An arginine stands out in this site: long and positively charged, it lies on a strand among greasy and aromatic neighbours. A binder must satisfy its charge while also covering the oily surface around it. The target is a META domain-containing protein from *Myroides*, and the binder is a nanobody, a single antibody domain that makes contact mainly through three loops, CDR1 to CDR3. Each chain is numbered sequentially from its first residue.

Target sequence: MKKLGLGIAVVCALITAGCKSQAVQSEQNQSQMTTPTKTFEIEGEWVLIDMKSHYMTDETLEDLFPVKIPFMVVDAKEMMIYGNNGCNVYRGPIKQLDEQRFILDKGVASTLKYCSGVKQTVYMQVLGEVKEYKVENDTLLLHSKDEKVYLKFKKSK

Starting nanobody: QVQLQESGGGLVQAGGSLRLSCAASGSISTIAIWDWDRQAPGKQRELVATIINPDNTIYADSVKGRFTISRDNAKNTVYLQMNSLKPEDTAVYYCNALQAVGINKVELYWGQGTQVTVSS

The arginine is the target's Arg91. In the starting model, the binder's Asp35 (CDR1) forms a salt bridge with it, while Ile33 (CDR1) and Leu98 (CDR3) rest against it. Nearby, the binder's Val106 and Leu108 (CDR3) cover the target's Tyr82, and framework Arg45 pairs with the target's Glu78. Every effect below comes from comparing a structure prediction model's interface scores, so structures and outcomes alike are computed, not measured. Whether any of these designs really binds is unknown. Each mutant is built on the incumbent, the best design so far.

Problem: The binder's Ile58, in CDR2, only grazes the target's Ala109. If we swap in the I58M variant, does the binder hold onto the target any differently?

Solution: Yes, it is predicted to hold on better, and Met58 joins the incumbent. Yet the new side chain makes no steady contact with the target, so the contacts don't explain the gain.

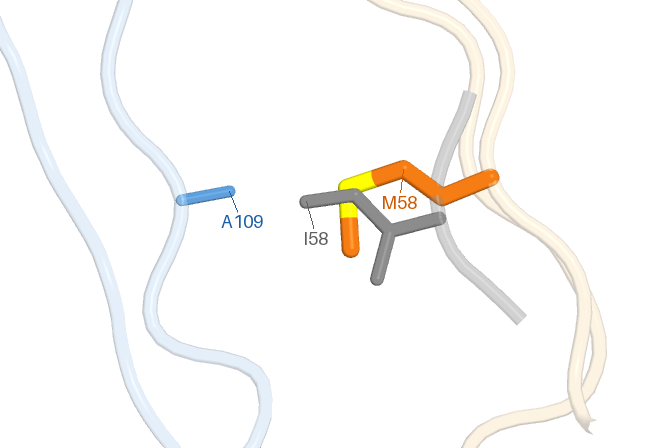
Close-up of I58M, with the target's Ala109 drawn. Throughout, dashed lines are the polar contacts of just the one model drawn; some don't hold up in repeat predictions, and the text doesn't count them.

Problem: The binder's Asp35, in CDR1, lies against the target's Arg91 and forms a salt bridge with it. What's the likely effect of D35G?

Solution: Likely a large gain in predicted binding; Gly35 is carried forward. The salt bridge disappears and glycine touches nothing on the target, but the whole pose shifts and the binder's Val106 now also meets the target's Gly83. Perhaps the loss of a charged side chain leaves room for a better overall fit.

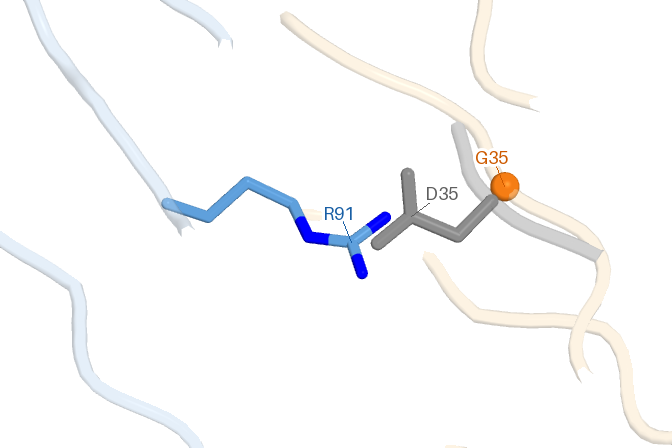
Close-up of D35G, with the target's Arg91 drawn.

Problem: The binder's Tyr109, late in CDR3, has no steady contact with the target. If you have time, could you check for me whether Y109S gives the target a stronger partner than the running best?

Solution: No, the prediction is a weaker one, and the incumbent stays. Ser109 touches nothing steadily either, although the backbone of the binder's Ile103 gains a hydrogen bond to the target's Lys68. The contacts don't account for the loss; possibly the large aromatic ring helps support the loop from within the binder.

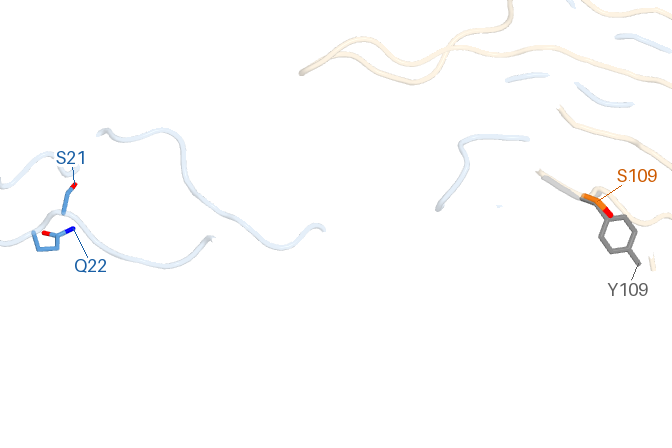
Close-up of Y109S, with the target's Ser21 and Gln22 drawn.

Problem: The binder's Leu108, in CDR3, covers the target's Met80 and Tyr82. Does L108E strengthen or weaken the complex with the target?

Solution: It weakens it, by a wide margin in the prediction, so Leu108 remains. The model no longer settles on a placement it trusts, which means no new contacts can be read. The likely reason is that a negative charge is poorly suited to a greasy patch of methionine and tyrosine.

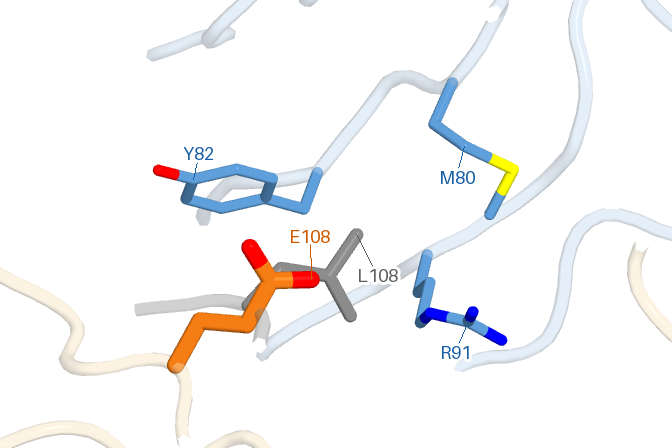
Close-up of L108E, with the target's Met80, Tyr82 and Arg91 drawn.

Problem: This mutant carries three mutations: I33P, G35L and L108F. The binder's Ile33 touches the target's Arg91, Ala109 and Ser110; Gly35 touches nothing steadily; Leu108 covers Met80 and Tyr82. If you tried all three in the binder, what outcome for binding would you anticipate?

Solution: A steep decline is predicted, and the incumbent is unchanged. Again there is no trustworthy placement from which to read contacts. Proline is rigid and may distort CDR1, but the three mutations came together, so the blame can't be assigned.

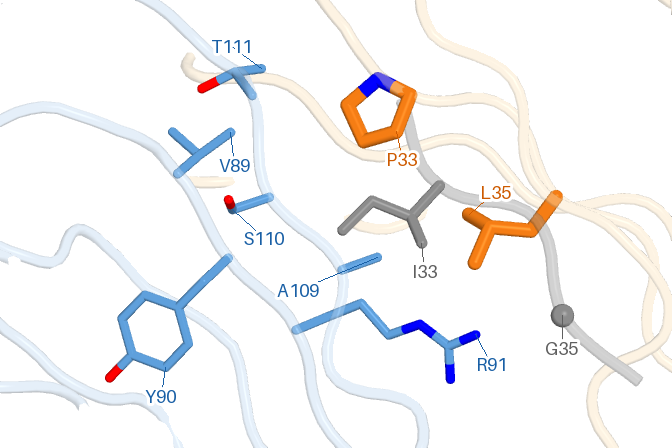
Close-up of I33P and G35L, with the target's Val89, Tyr90, Arg91, Ala109, Ser110 and Thr111 drawn.

Problem: The binder's Ala100, in CDR3, makes only slight contact with the target's Val89. Tell me what A100E does to affinity for the target.

Solution: It raises it, according to the prediction, and Glu100 joins the incumbent. The new side chain lies against the target's Val89 and forms a salt bridge with its Lys113. The pose shifts, and Val106 gives up its contact with Gly83. Opposite charges attract, which probably favors glutamate here.

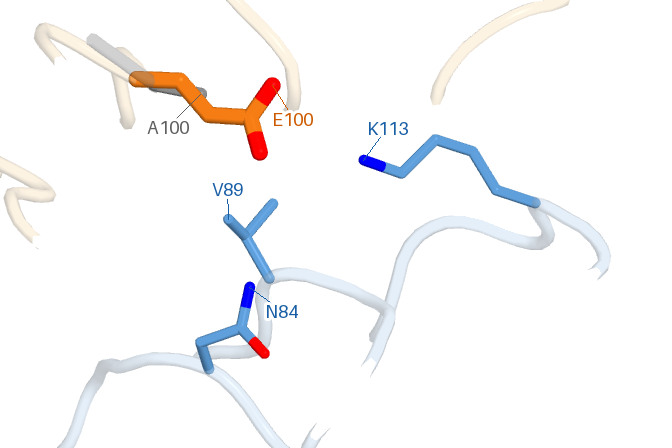
Close-up of A100E, with the target's Asn84, Val89 and Lys113 drawn.

Problem: Three mutations arrive together: I33Q, T50D and M58N. In the incumbent, the binder's Ile33 meets the target's Arg91, Ala109 and Ser110, Thr50 (CDR2) lightly touches Arg91 and Ala109, and Met58 rests on Gly107 and Ala109. If we swap in this variant, does the binder hold onto the target any differently?

Solution: Yes, it is predicted to lose hold badly, and the incumbent stands. The model offers no dependable pose. All three replacements are more polar or charged, which may cost greasy contact, but no single one can be held responsible.

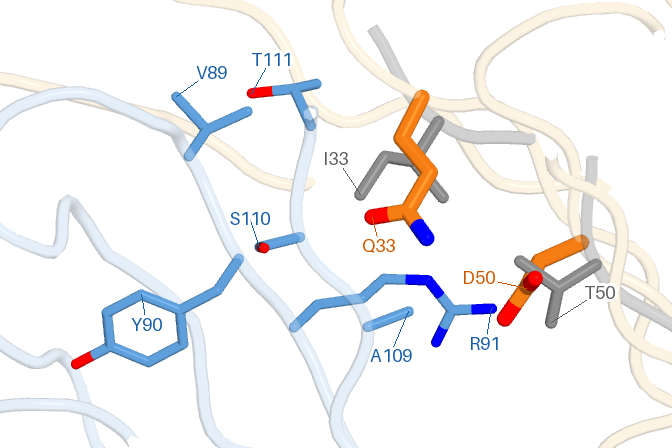
Close-up of I33Q and T50D, with the target's Val89, Tyr90, Arg91, Ala109, Ser110 and Thr111 drawn.

Problem: The binder's Leu108 still covers the target's Met80 and Tyr82. What's the likely effect of L108M?

Solution: Likely no real change in predicted binding, so the incumbent keeps leucine. Met108 holds both old contacts and reaches the target's Arg91 as well, while the binder's Thr50 gains a hydrogen bond to that arginine. Both side chains are greasy and similar in size, which probably explains the tie.

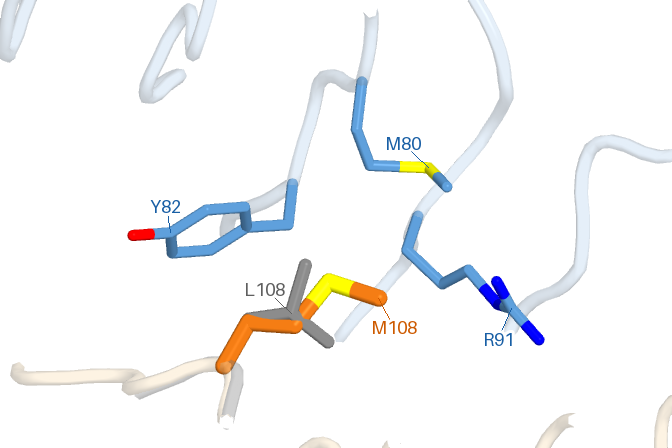
Close-up of L108M, with the target's Met80, Tyr82 and Arg91 drawn.

Problem: The binder's Gly102, in CDR3, has no steady contact with the target. If you have time, could you check for me whether G102A gives the target a stronger partner than the running best?

Solution: No, a weaker one is predicted, and glycine stays. Ala102 touches nothing steadily either. Two salt bridges even appear elsewhere, from the binder's Asp37 to the target's Arg91 and from Glu100 to Lys68, so the contacts don't explain the loss. Glycine's extra backbone freedom may matter to this loop.

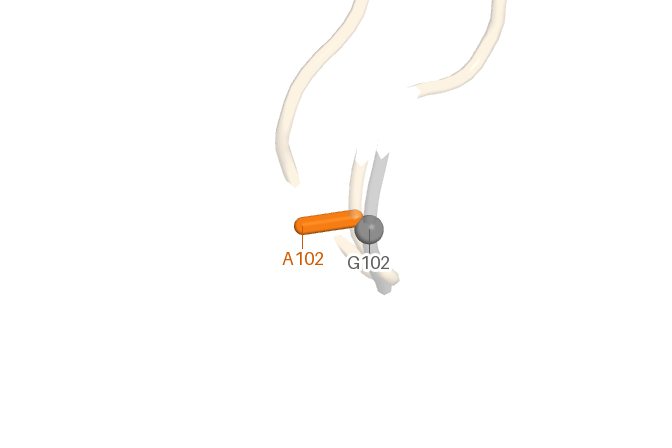
Close-up of G102A, with no target residue close enough to be drawn.

Problem: This mutant combines I31D, I103W and L108M. The binder's Ile31 (CDR1) touches nothing steadily, Ile103 (CDR3) offers a backbone hydrogen bond to the target's Lys68, and Leu108 covers Met80 and Tyr82. Does the trio strengthen or weaken the complex with the target?

Solution: The prediction is that it strengthens it, and all three mutations are carried forward. Asp31 only brushes the target's Thr111, Trp103 lies across Val67 and Lys68, and Met108 keeps its old contacts. The binder's Ile33 also reaches Val89 and Thr111, and Asp37 pairs with Arg91, though Glu100 leaves Val89. Since L108M alone made no difference, the gain more likely comes from the other two, perhaps from tryptophan's broad surface, but they weren't separated.

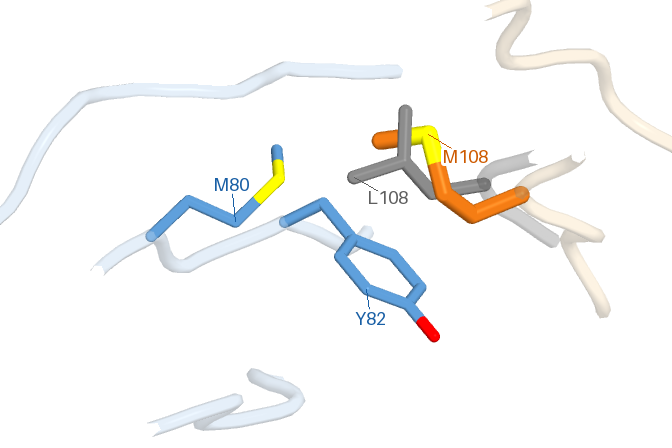
Close-up of L108M from this mutant, with the target's Met80 and Tyr82 drawn.

Problem: Three CDR2 mutations come at once: T50Q, I52T and M58E. The binder's Thr50 rests on the target's Arg91, Ile52 on Thr111, and Met58 on Gly107. If you tried them in the binder, what outcome for binding would you anticipate?

Solution: Essentially no change is predicted, so the incumbent stays. Gln50 hydrogen-bonds to the target's Arg91 and to the backbone of Gly107, while Thr52 and Glu58 make only faint contact. Elsewhere, Asp37 loses its salt bridge with Arg91. Polar gains may offset greasy losses, though the bundle hides what each mutation does.

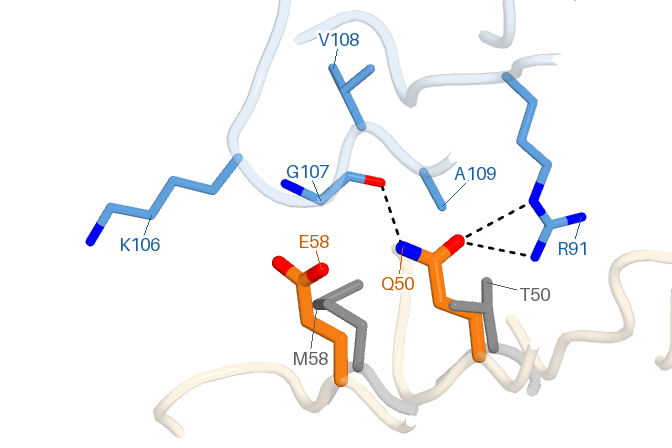
Close-up of T50Q and M58E, with the target's Arg91, Lys106, Gly107, Val108 and Ala109 drawn.

Problem: The binder's Ile33 now touches the target's Val89, Arg91, Ala109, Ser110 and Thr111. Tell me what I33L does to affinity for the target.

Solution: It lowers it, the model predicts, and isoleucine stays. Leu33 keeps only Ala109 and Ser110, and neighbouring contacts rearrange. Leucine is just as greasy, so the difference probably lies in its shape.

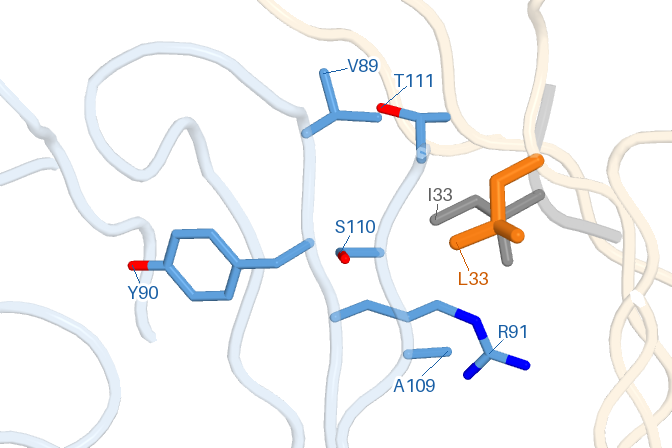
Close-up of I33L, with the target's Val89, Tyr90, Arg91, Ala109, Ser110 and Thr111 drawn.

Problem: The binder's Glu100 forms salt bridges with the target's Lys68 and Lys113. If we swap in the E100D variant, does the binder hold onto the target any differently?

Solution: Yes, it is predicted to lose some hold, and glutamate remains. Asp100 keeps both salt bridges and even touches Val89, but contacts slip elsewhere: Thr50 leaves Arg91, Ile52 leaves Thr111, and Trp103 leaves Val67. Aspartate is shorter, so keeping both lysines may pull the binder slightly out of place.

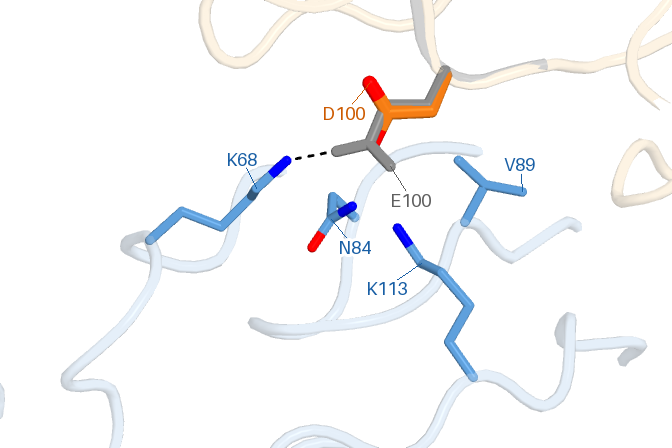
Close-up of E100D, with the target's Lys68, Asn84, Val89 and Lys113 drawn.

Problem: The binder's Leu98, in CDR3, lies against the target's Tyr82, Val89 and Arg91. What's the likely effect of L98R?

Solution: Likely a large loss in predicted binding, so leucine stays. Arg98 finds a salt bridge with the target's Asp75, a hydrogen bond to Tyr82 and contact with Met80, but the pose shifts and Ile33 loses Ala109 and Ser110. A positive charge probably sits badly near the target's own Arg91.

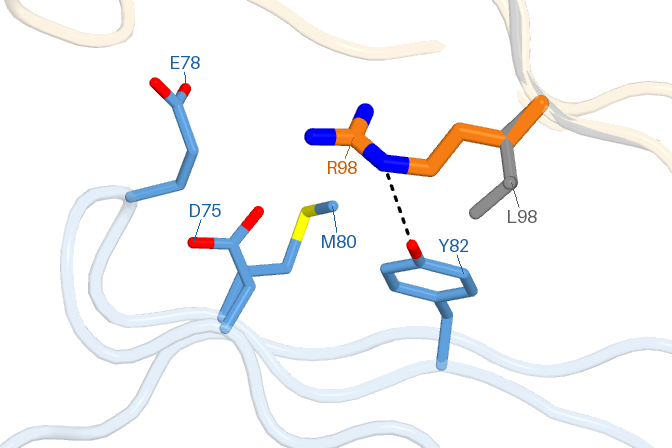
Close-up of L98R, with the target's Asp75, Glu78, Met80 and Tyr82 drawn.

Problem: The binder's Ile52, in CDR2, rests on the target's Thr111. If you have time, could you check for me whether I52L gives the target a stronger partner than the running best?

Solution: No, an equivalent one is predicted, and the incumbent is kept. Leu52 holds Thr111 and adds Leu112, while Ile33 lets go of Val89. One greasy side chain replaces another, which fits the even result.

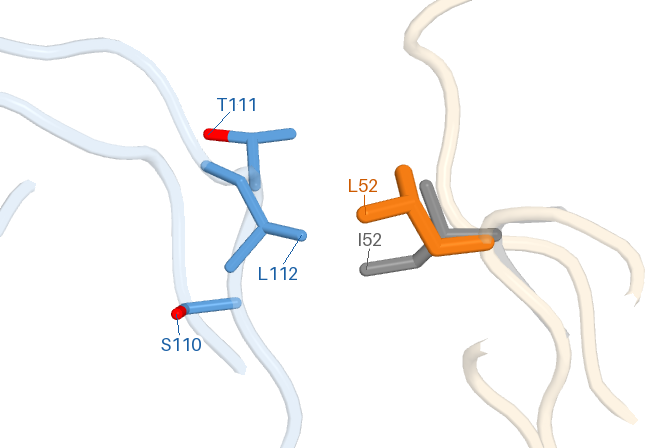
Close-up of I52L, with the target's Ser110, Thr111 and Leu112 drawn.

The overall best is therefore the mutant that brought in Asp31, Trp103 and Met108 on top of Met58, Gly35 and Glu100. It is predicted to be far better than the starting design.

Final nanobody: QVQLQESGGGLVQAGGSLRLSCAASGSISTDAIWGWDRQAPGKQRELVATIINPDNTMYADSVKGRFTISRDNAKNTVYLQMNSLKPEDTAVYYCNALQEVGWNKVEMYWGQGTQVTVSS

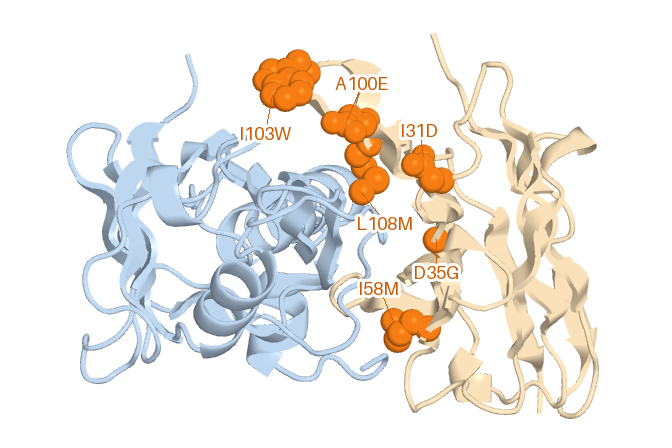
The whole final complex, with the target in pale blue, the binder in pale orange and the side chains that differ from the start as orange spheres.

What does this target want from a binder? The predictions favor a greasy core flanked by well-placed charge. At position 33, isoleucine suits the surface around Arg91 and Ala109 to Thr111; even leucine costs something. Position 98 wants a greasy side chain, not a positive one. Position 108 accepts leucine or methionine over Met80 and Tyr82, but not glutamate. Position 100 favors glutamate, facing Lys68 and Lys113, over both alanine and the shorter aspartate. At 103, tryptophan looks promising against Val67 and Lys68, though it was never tested alone.

Position 35 favors glycine over aspartate, a reminder that a salt bridge isn't always worth keeping. Position 52 is forgiving, at least between isoleucine and leucine, and methionine serves well at 58. Tyr109 and Gly102 are best left alone even though neither touches the target steadily. Above all, the predictions advise against putting a charge into the greasy patch, or judging a mutation only by the contacts it gains.